User: The target is an OsmC family protein from Paenibacillus: MQVHVKEMKPHEWIGSCGNNQIMIRQQADSSGSATLNRPLDLWMMSLAFAVAESIRSYATEKAWDLQSLQVDAVDEVSDQGKLLYVTFHITAAGLQKEERDEVFSAVRTTCTLLRLVNKEIEMYFADRLANE

The starting nanobody, numbered sequentially along its chain, is: QVQLQESGGGLVQAGGSLRVSCAASGRTFSIRTMAWFRQAPGKEREFLAAMPRRGPPLYGDSVRGRFTISRDYAKNSVDLQLDGLRPEDTAVYYCAAPDSRFFSKYEGDWDYWGQGTQVTVSS

The predicted pose of the binder on its target:
Amino acid sequence: MQVHVKEMKPHEWIGSCGNNQIMIRQQADSSGSATLNRPLDLWMMSLAFAVAESIRSYATEKAWDLQSLQVDAVDEVSDQGKLLYVTFHITAAGLQKEERDEVFSAVRTTCTLLRLVNKEIEMYFADRLANE
Amino acid sequence: QVQLQESGGGLVQAGGSLRVSCAASGRTFSIRTMAWFRQAPGKEREFLAAMPRRGPPLYGDSVRGRFTISRDYAKNSVDLQLDGLRPEDTAVYYCAAPDSRFFSKYEGDWDYWGQGTQVTVSS
């Protein structure tokens, strides 16, 4: 599969893969906005998606009633811009505590994209239960 | 391969402070993350804090602001400072480490455990 990234104008890019497109916009100056699309942000979105996809696939295989799923990835970066670790916050509805514990344990072995990440990058998995 | 030993537990009055320490040893020490858990009688082990190999610590919700985790590189240990202790903090405090770069607040994701140190808070 081939992916493409094309500059449209300064700070504006289109990514594409087959018929799917994603708009990548960057601010001309970084004023502290949390909405900047750095390459690291796209990379972390791919990891969050991979985690989410792994959880959905696992729940489907077990015939669990996973009603909703959201994965948030948060980077921890040094003052010099070095990535230190990534935290995954997982919000899932419809799973019992035992089911959540099972899939959270399984994701670290079933999600192959995470294994491509440099092993010096640690990863913390946190859930956000309904009453947490 | 990795051996963890807790120390520093004991009896302390409510409102007091205590420092528990976890020393790590083994043939090759490349500990990525170390954590503290506790287990009160009849309860599940509860995640308290983790010190990643690099970067700031992570805290469980119930102890945020009262407990402080830190790493002593010279002693190759991870310490937990327990402040503002209450009788409900009475528990066995366990040190843990993972066998991988992945970790979580769930006890099942931690591969190495110490034997624990008892902390008892009297009223």
């Amino acid at each position: 599969m081939q992916v493409h990234v094309k500059e449209m104008k300064p700070h504006e890019w289109i990514g594409s893969c087959g018929n799917n497109q994603i708009m990548i916009r960057q601010q001309a100056d970084s004023s502290g906005s949390a909405t900047l699309n750095r390459p690291l942000d796209l990379w972390m979105m791919s990891l969050a998606f991979a985690v989410a996809e792994s959880i959905r696939s696992y729940a489907t295989e077990k015939a669990w009633d996973l009603q909703s799923l959201q994965v948030d990835a948060v980077d921890e970066v040094s003052d010099q811009g070095k990535l230190l670790y990534v935290t995954f916050h997982i919000t899932a509805a419809g799973l019992q505590k035992e089911e959540r514990d099972e899939v959270f344990s399984a994701v670290r072995t079933t999600c192959t994209l995470l294994r491509l990440v440099n092993k010096e990058i640690e990863m913390y998995f946190a859930d956000r239960l309904a009453n947490e | 391969q990795v051996q963890l030993q807790e120390s520093g537990g004991g009896l302390v009055q409510a409102g007091g402070s205590l420092r528990v320490s976890c020393a790590a040893s083994g043939r090759t020490f490349s500990i990525r993350t170390m954590a503290w858990f506790r287990q009160a009688p009849g309860k599940e082990r509860e995640f308290l804090a983790a010190m990643p190999r690099r970067g700031p610590p992570l805290y469980g919700d119930s102890v945020r602001g009262r407990f402080t985790i830190s790493r002593d590189y010279a002693k190759n240990s991870v310490d937990l400072q327990l402040d503002g202790l209450r009788p409900e903090d009475t528990a066995v405090y366990y040190c843990a480490a993972p066998d991988s770069r992945f970790f979580s607040k769930y006890e099942g994701d931690w591969d190495y455990w110490g034997q624990g140190t008892q902390v008892t808070v009297s009223s």

All structures and binding effects here are computed, not measured.

Binder Arg32, in CDR1, has no lasting contact with the target. Does p.Arg32Gln leave predicted binding intact?

Model: Yes, essentially untouched. Gln32 doesn't engage the target either, which probably explains why losing the charge matters little. The starting design remains the parent.

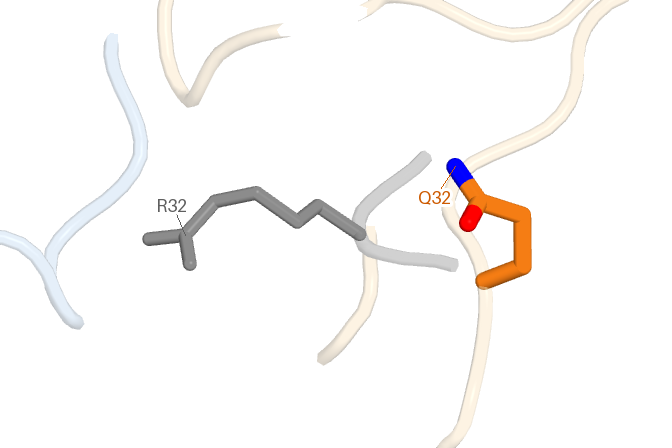
The p.Arg32Gln site, with the old side chain gray and the new one orange; target residues, blue elsewhere, are too distant to appear. Here and below, any dashes link polar atoms that lie close in one sampled model; a bond that most other predictions lack is treated as absent in the text.

User: Binder Lys105, in CDR3, forms a salt bridge with target Asp127. Say whether p.Arg32Tyr/p.Lys105Leu raises predicted binding.

Model: It doesn't; it lowers it. Tyr32 stays off the target. Leu105 gains a backbone hydrogen bond with target Phe125 and rests against Ala126, but the bridge is gone, as is the one from binder Arg53 to target Glu120. Those losses may be responsible, though neither mutation is tested alone.

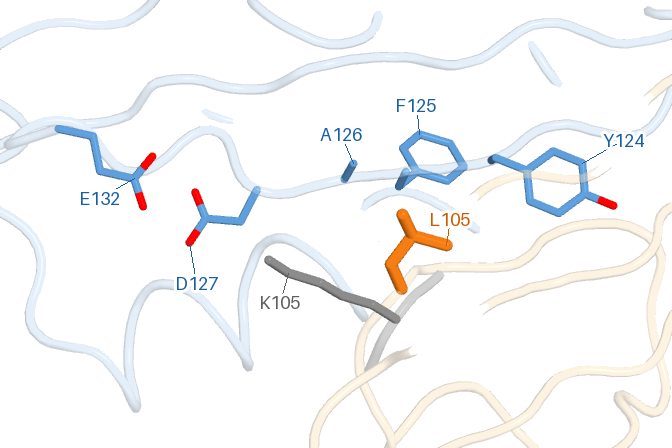
The p.Lys105Leu site beside target Phe125, Ala126 and Asp127.

User: Binder Phe103, in CDR3, lies along target Glu122, Met123 and Tyr124, pairing its backbone with Met123 and Phe125. What's the predicted effect of p.Phe103Tyr on binding?

Model: Positive. Tyr103 keeps the backbone pairing and the packing on target Glu122 and Tyr124, and its hydroxyl can now hydrogen-bond to Glu122. A ring with a polar tip seems to suit this partly acidic strand. This candidate becomes the parent.

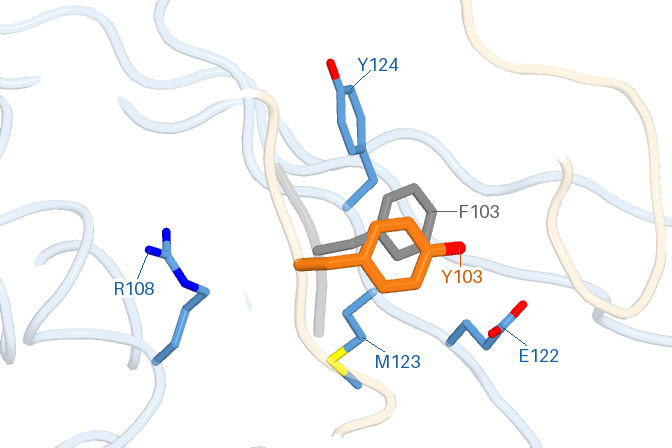
The p.Phe103Tyr site with target Glu122, Met123 and Tyr124.

User: Binder Phe102 sits against target Arg108, Leu114, Met123 and Phe125. Is p.Phe102Ile predicted to weaken the interaction?

Model: No, the modelled interaction tightens. Ile102 touches the same residues, and its backbone hydrogen-bonds to target Arg108. A smaller, branched side chain may settle more comfortably into this largely hydrophobic patch. The mutation is carried forward.

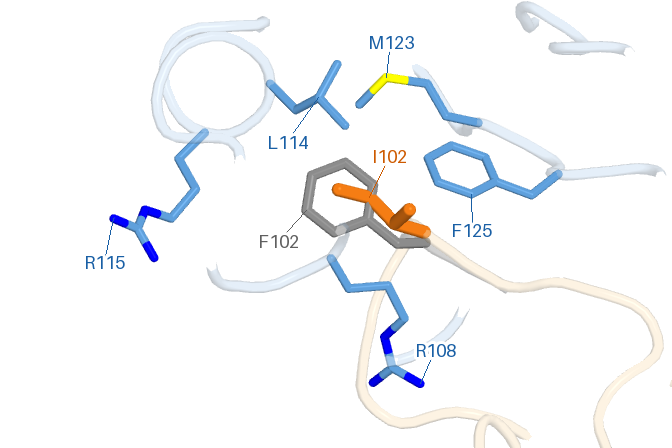
The p.Phe102Ile site among target Arg108, Leu114, Met123 and Phe125.

User: Binder Tyr103 now hydrogen-bonds to target Glu122 and lies against Tyr124. Does p.Tyr103Lys weaken or strengthen the predicted association?

Model: Weakens it greatly, and no reliable bound arrangement emerges. Lysine could in principle pair with target Glu122, but a flexible chain probably cannot replace the flat surface that both phenylalanine and tyrosine offer.

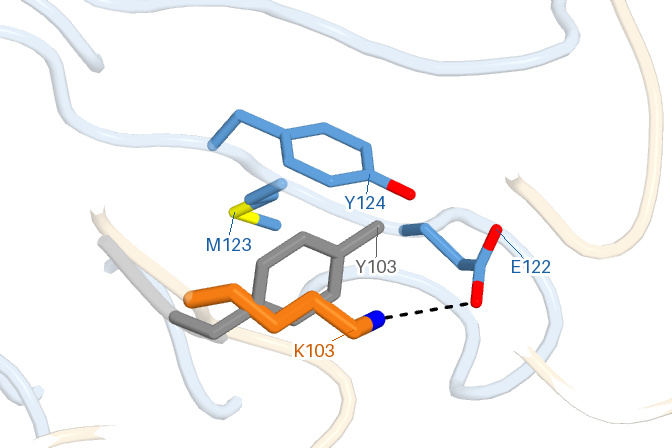
The p.Tyr103Lys site near target Glu122, Met123 and Tyr124.

User: Binder Tyr106, in CDR3, leans on the target's helix at Asp101 and Ser105. Is p.Tyr106Pro neutral for predicted binding?

Model: No, it's highly detrimental, and the complex can't be modelled with confidence. Proline restricts the backbone and lacks an amide hydrogen, so it may distort the loop.

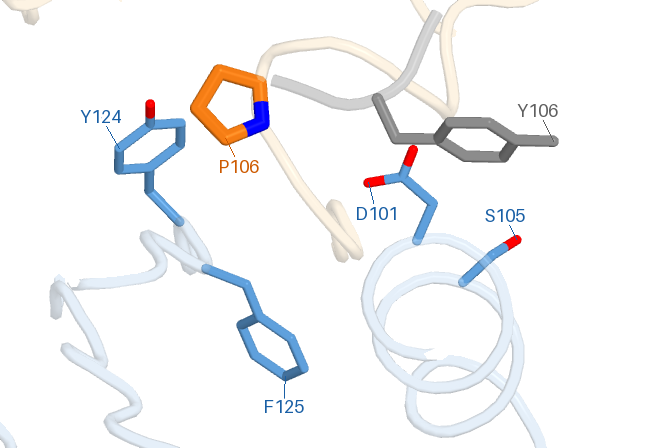
The p.Tyr106Pro variant overlaid on the parent's pose, near target Asp101 and Ser105.

User: Binder Pro52, in CDR2, touches target Tyr85, while binder Ile102 occupies the patch around target Leu114. Does p.Pro52Val/p.Ile102Val leave predicted binding intact?

Model: No, it impairs it severely. Val52 still meets target Tyr85, but Val102 no longer reaches Leu114, and binder Arg53 loses its backbone hydrogen bond to target Glu122. An underfilled patch, a CDR2 loosened without its proline, or both could be to blame.

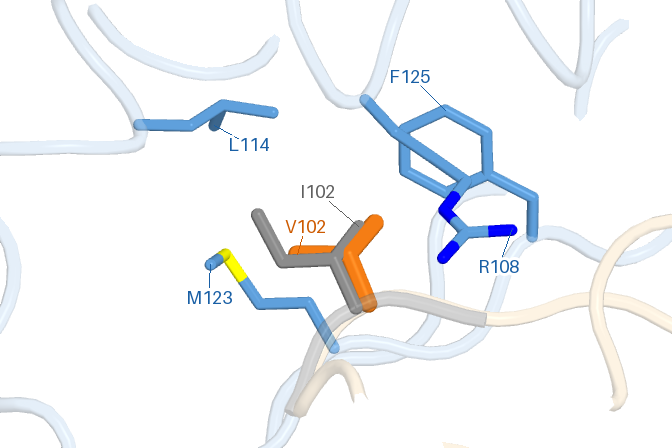
The p.Ile102Val site with target Arg108, Leu114, Met123 and Phe125.

User: Binder Lys105 bridges to target Asp127, and binder Tyr106 contacts target Asp101 and Ser105. Say whether p.Lys105Asp/p.Tyr106Lys raises predicted binding.

Model: It does. Asp105 nestles against target Tyr124, Ala126 and Asp127, hydrogen-bonding with the backbone of Phe125 and Asp127. Lys106 lies on target Phe104 and forms salt bridges with Asp101 and Asp127, although target Lys97 and Arg100 are close. The positive charge appears better placed at 106, while 105 extends the strand pairing. Credit belongs to the pair, and both enter the parent.

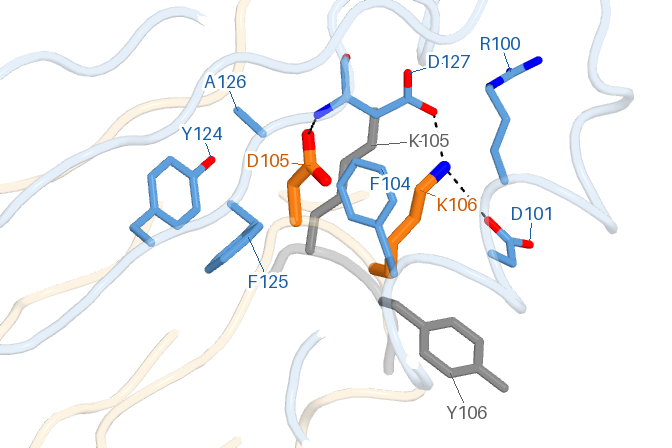
The p.Lys105Asp/p.Tyr106Lys sites with target Asp101, Phe104, Phe125 and Asp127.

User: In CDR2, binder Pro56 touches target Glu76 and Tyr85, with a backbone hydrogen bond to Tyr85. Binder Leu58 contacts target Tyr85 and Tyr124. What's the predicted effect of p.Pro56Tyr/p.Leu58Ile?

Model: Negative. Ile58 keeps its partners. Tyr56 keeps the hydrogen bond and the contact with target Glu76 but no longer packs against Tyr85. Its ring may fit poorly, though a cost from the branched Ile58 can't be excluded.

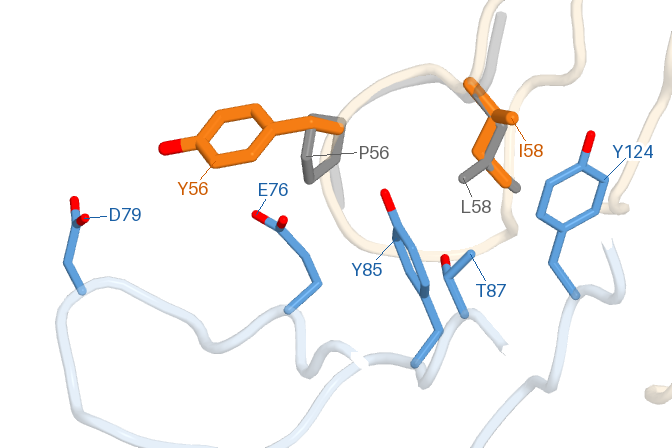
The p.Pro56Tyr/p.Leu58Ile sites near target Glu76, Tyr85 and Tyr124.

User: Binder Ser104, in CDR3, tucks against target Phe104 and Phe125. Is p.Ser104Pro expected to weaken the interaction?

Model: Yes, the predicted interaction weakens sharply, leaving no trustworthy pose. The binder residues on either side pair their backbones with target Phe125, and proline probably disrupts the geometry this requires.

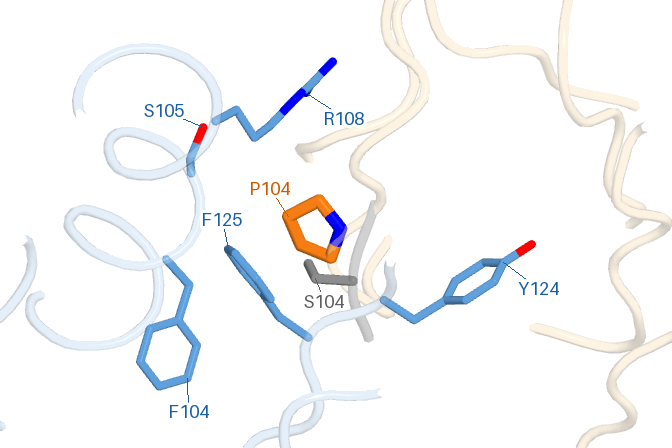
The p.Ser104Pro site beside target Phe104 and Phe125.

User: Returning to binder Pro56, against target Glu76 and Tyr85, does p.Pro56Trp weaken or strengthen the predicted association?

Model: Weakens it considerably. Trp56 gains a hydrogen bond to target Glu76 but loses the packing on Tyr85. Nearby, binder Arg53 stops packing against target Glu122, and binder Arg54 loses its hydrogen bond to the backbone of target Glu120. The bulky ring plausibly displaces CDR2.

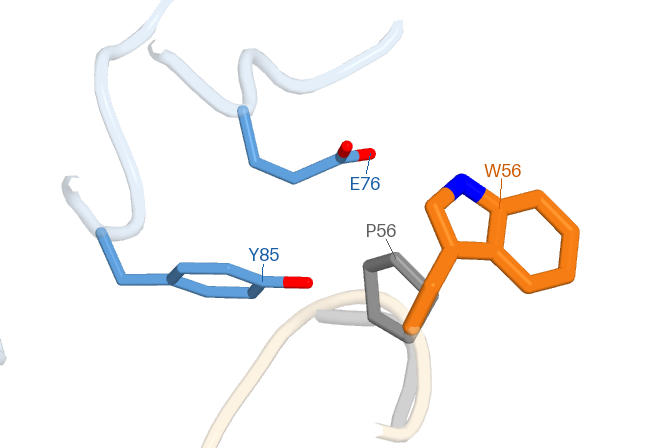
The p.Pro56Trp site with target Glu76 and Tyr85.

User: Binder Asp105 fits against target Tyr124, Ala126 and Asp127, and bonds to the backbone there. Is p.Asp105Glu neutral for predicted binding?

Model: No, it's detrimental. Glu105 preserves the hydrogen bonds but loses target Tyr124, and its charge comes close to target Asp127. Binder Ser104 also slips off target Phe104. The longer acid probably brings repulsion that aspartate avoids.

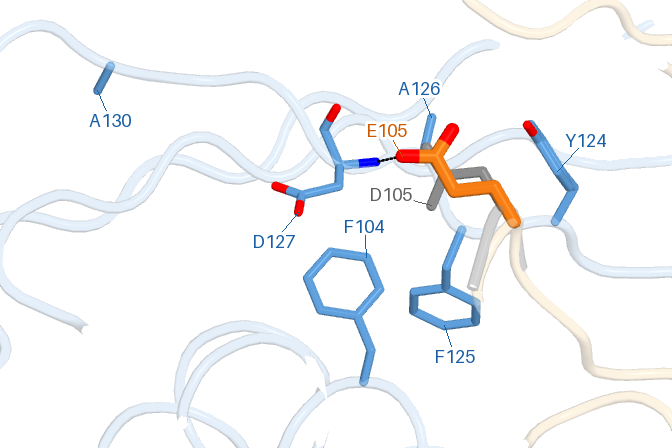
The p.Asp105Glu site with target Tyr124, Phe125, Ala126 and Asp127.

User: In CDR2, binder Arg53 makes a salt bridge and a backbone hydrogen bond with target Glu122. Binder Arg54 touches target Leu84, bonds to the Glu120 backbone and sits near Lys82. Does p.Arg53Asn/p.Arg54His leave predicted binding intact?

Model: Yes, it's about the same. Asn53 retains only the backbone bond, and His54 merely grazes the target. The lost contacts may be worth little, or relief from repulsion by target Lys82 may offset them. The parent stays.

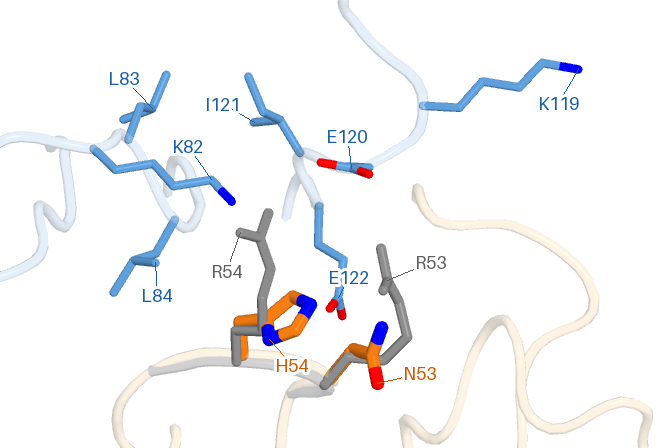
The p.Arg53Asn/p.Arg54His sites near target Lys82, Leu84, Glu120 and Glu122.

User: Binder Pro56 still rests on target Glu76 and Tyr85. Say whether p.Pro56Met raises predicted binding.

Model: It doesn't; predicted binding is flat, so proline stays. Met56 touches target Glu76, and its backbone hydrogen-bonds to Glu76 and Tyr85. It too gives up packing on Tyr85, so that loss alone can't explain the aromatic candidates. Rigid bulk is their likelier problem, since methionine can bend aside.

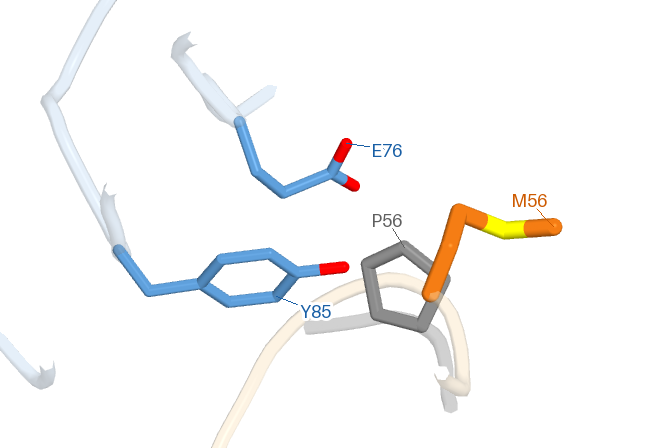
The p.Pro56Met site with target Glu76 and Tyr85.

User: Binder Leu58 contacts target Tyr85 and Tyr124, and binder Asp109, in CDR3, touches target Arg108 and hydrogen-bonds to it through the backbone. What's the predicted effect of p.Leu58Met/p.Asp109Asn?

Model: Neutral. Met58 meets the same tyrosines, and Asn109 still touches and hydrogen-bonds to target Arg108, suggesting that the charge at binder position 109 is dispensable. Neither mutation is kept.

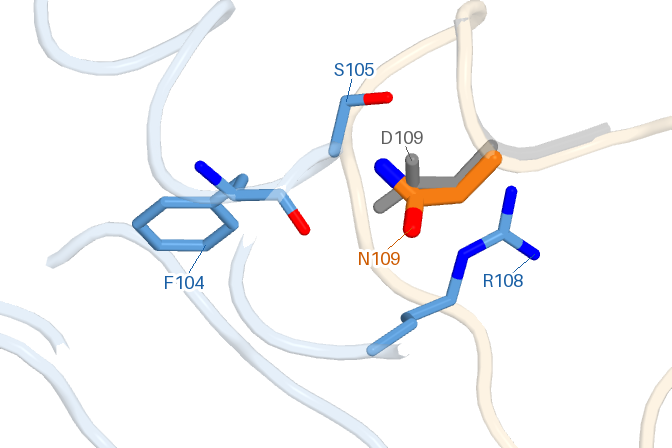
The p.Asp109Asn site near target Phe104, Ser105 and Arg108.

User: Binder Arg54 contacts target Leu84 and the Glu120 backbone, and binder Lys106 bridges target Asp101 and Asp127. Is p.Arg54Ser/p.Lys106Arg predicted to weaken the interaction?

Model: Yes, it weakens the modelled interaction. Ser54 only brushes the target, while Arg106 keeps the salt bridges. His54 sheds the same contacts in a neutral candidate, so the contacts don't explain this drop, and either mutation could cause it.

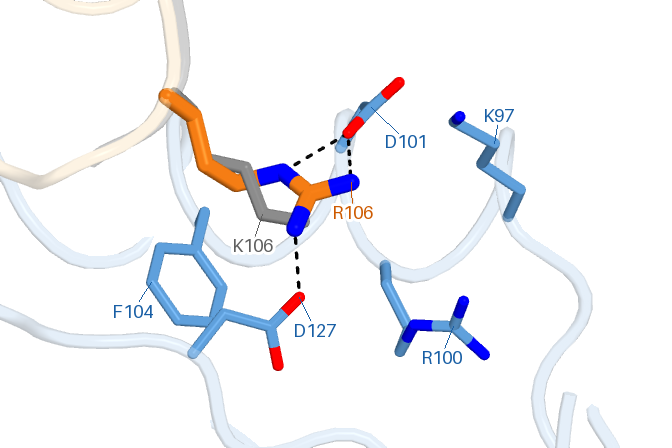
The p.Lys106Arg site among target Arg100, Asp101, Phe104 and Asp127.

User: Binder Ser100, in CDR3, scarcely reaches target Arg108. Does p.Ser100Asp weaken or strengthen the predicted association?

Model: Does neither, and it isn't kept. Asp100 forms salt bridges with target Arg108 and Arg115, but binder Arg101 now lies near target Arg115 and loses contact with Val117. That repulsion and the cost of shedding water may cancel the gain.

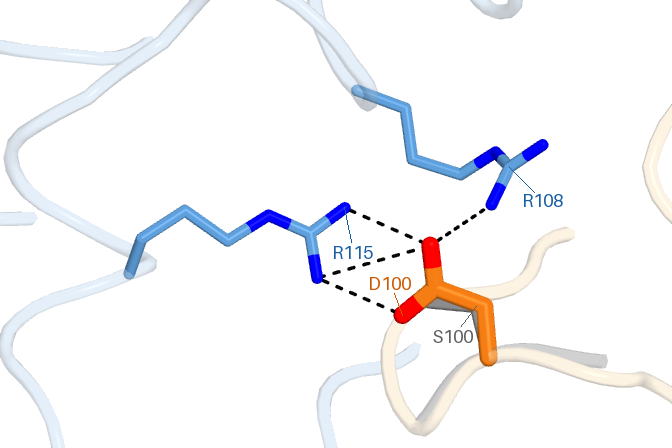
The p.Ser100Asp site with target Arg108 and Arg115.

User: Binder Lys106 pairs with target Asp101 and Asp127, while binder Gly108, in CDR3, hardly touches target Arg108. Is p.Lys106Asp/p.Gly108Val neutral for predicted binding?

Model: No, it's detrimental. Asp106 loses the salt bridges and the packing, and faces the like charge of target Asp101. Val108 adds no real contact, and binder Ile102 loses target Leu114. Charge reversal is the likely cause, though replacing glycine could also strain the loop.

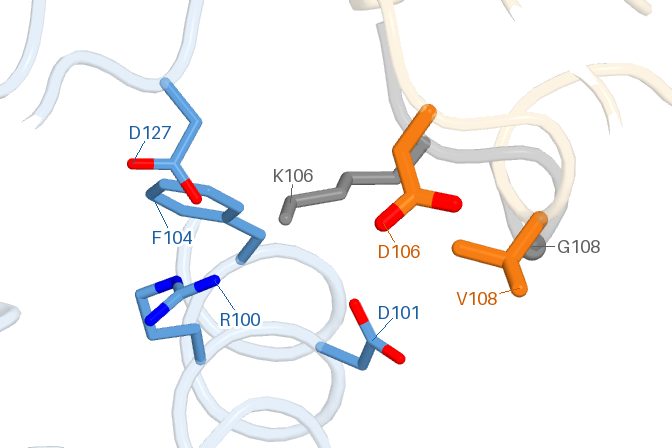
The p.Lys106Asp/p.Gly108Val candidate near target Arg100, Asp101, Phe104 and Asp127.

User: Which design comes out best overall, and what does this target want from a binder?

Model: The best carries p.Phe102Ile/p.Phe103Tyr/p.Lys105Asp/p.Tyr106Lys. It is predicted to bind far better than the starting design, with a confidently modelled interface.

Its sequence is: QVQLQESGGGLVQAGGSLRVSCAASGRTFSIRTMAWFRQAPGKEREFLAAMPRRGPPLYGDSVRGRFTISRDYAKNSVDLQLDGLRPEDTAVYYCAAPDSRIYSDKEGDWDYWGQGTQVTVSS

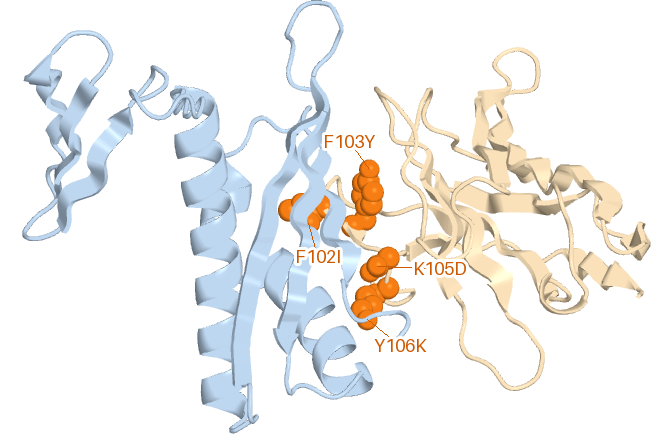
The final complex, with the target pale blue, the binder pale orange and the mutated side chains as orange spheres.

The predictions favor a CDR3 that pairs with the target's strand at Met123 and Phe125, through the backbones of binder residues 101, 103 and 105. Along that stretch they favor isoleucine at 102 for the patch around target Leu114, and tyrosine at 103 to cover target Tyr124 and bond to Glu122. They also favor a short aspartate at 105 together with lysine at 106, which reaches target Asp101 and Asp127.

In CDR2, binder Pro52, Pro56 and Leu58 cover target Tyr85, and methionine appears tolerated at 56 or 58. The binder's arginines at 32, 53 and 54 look replaceable, at least by some polar residues, and extra salt bridges from position 100 bring no predicted gain.

The predictions argue against proline at binder positions 104 or 106, lysine at 103, glutamate at 105 and tryptophan at 56. Tyrosine at 56, valine at 52 or 102, and an acid at 106 also look unfavorable, though each is seen only alongside another mutation.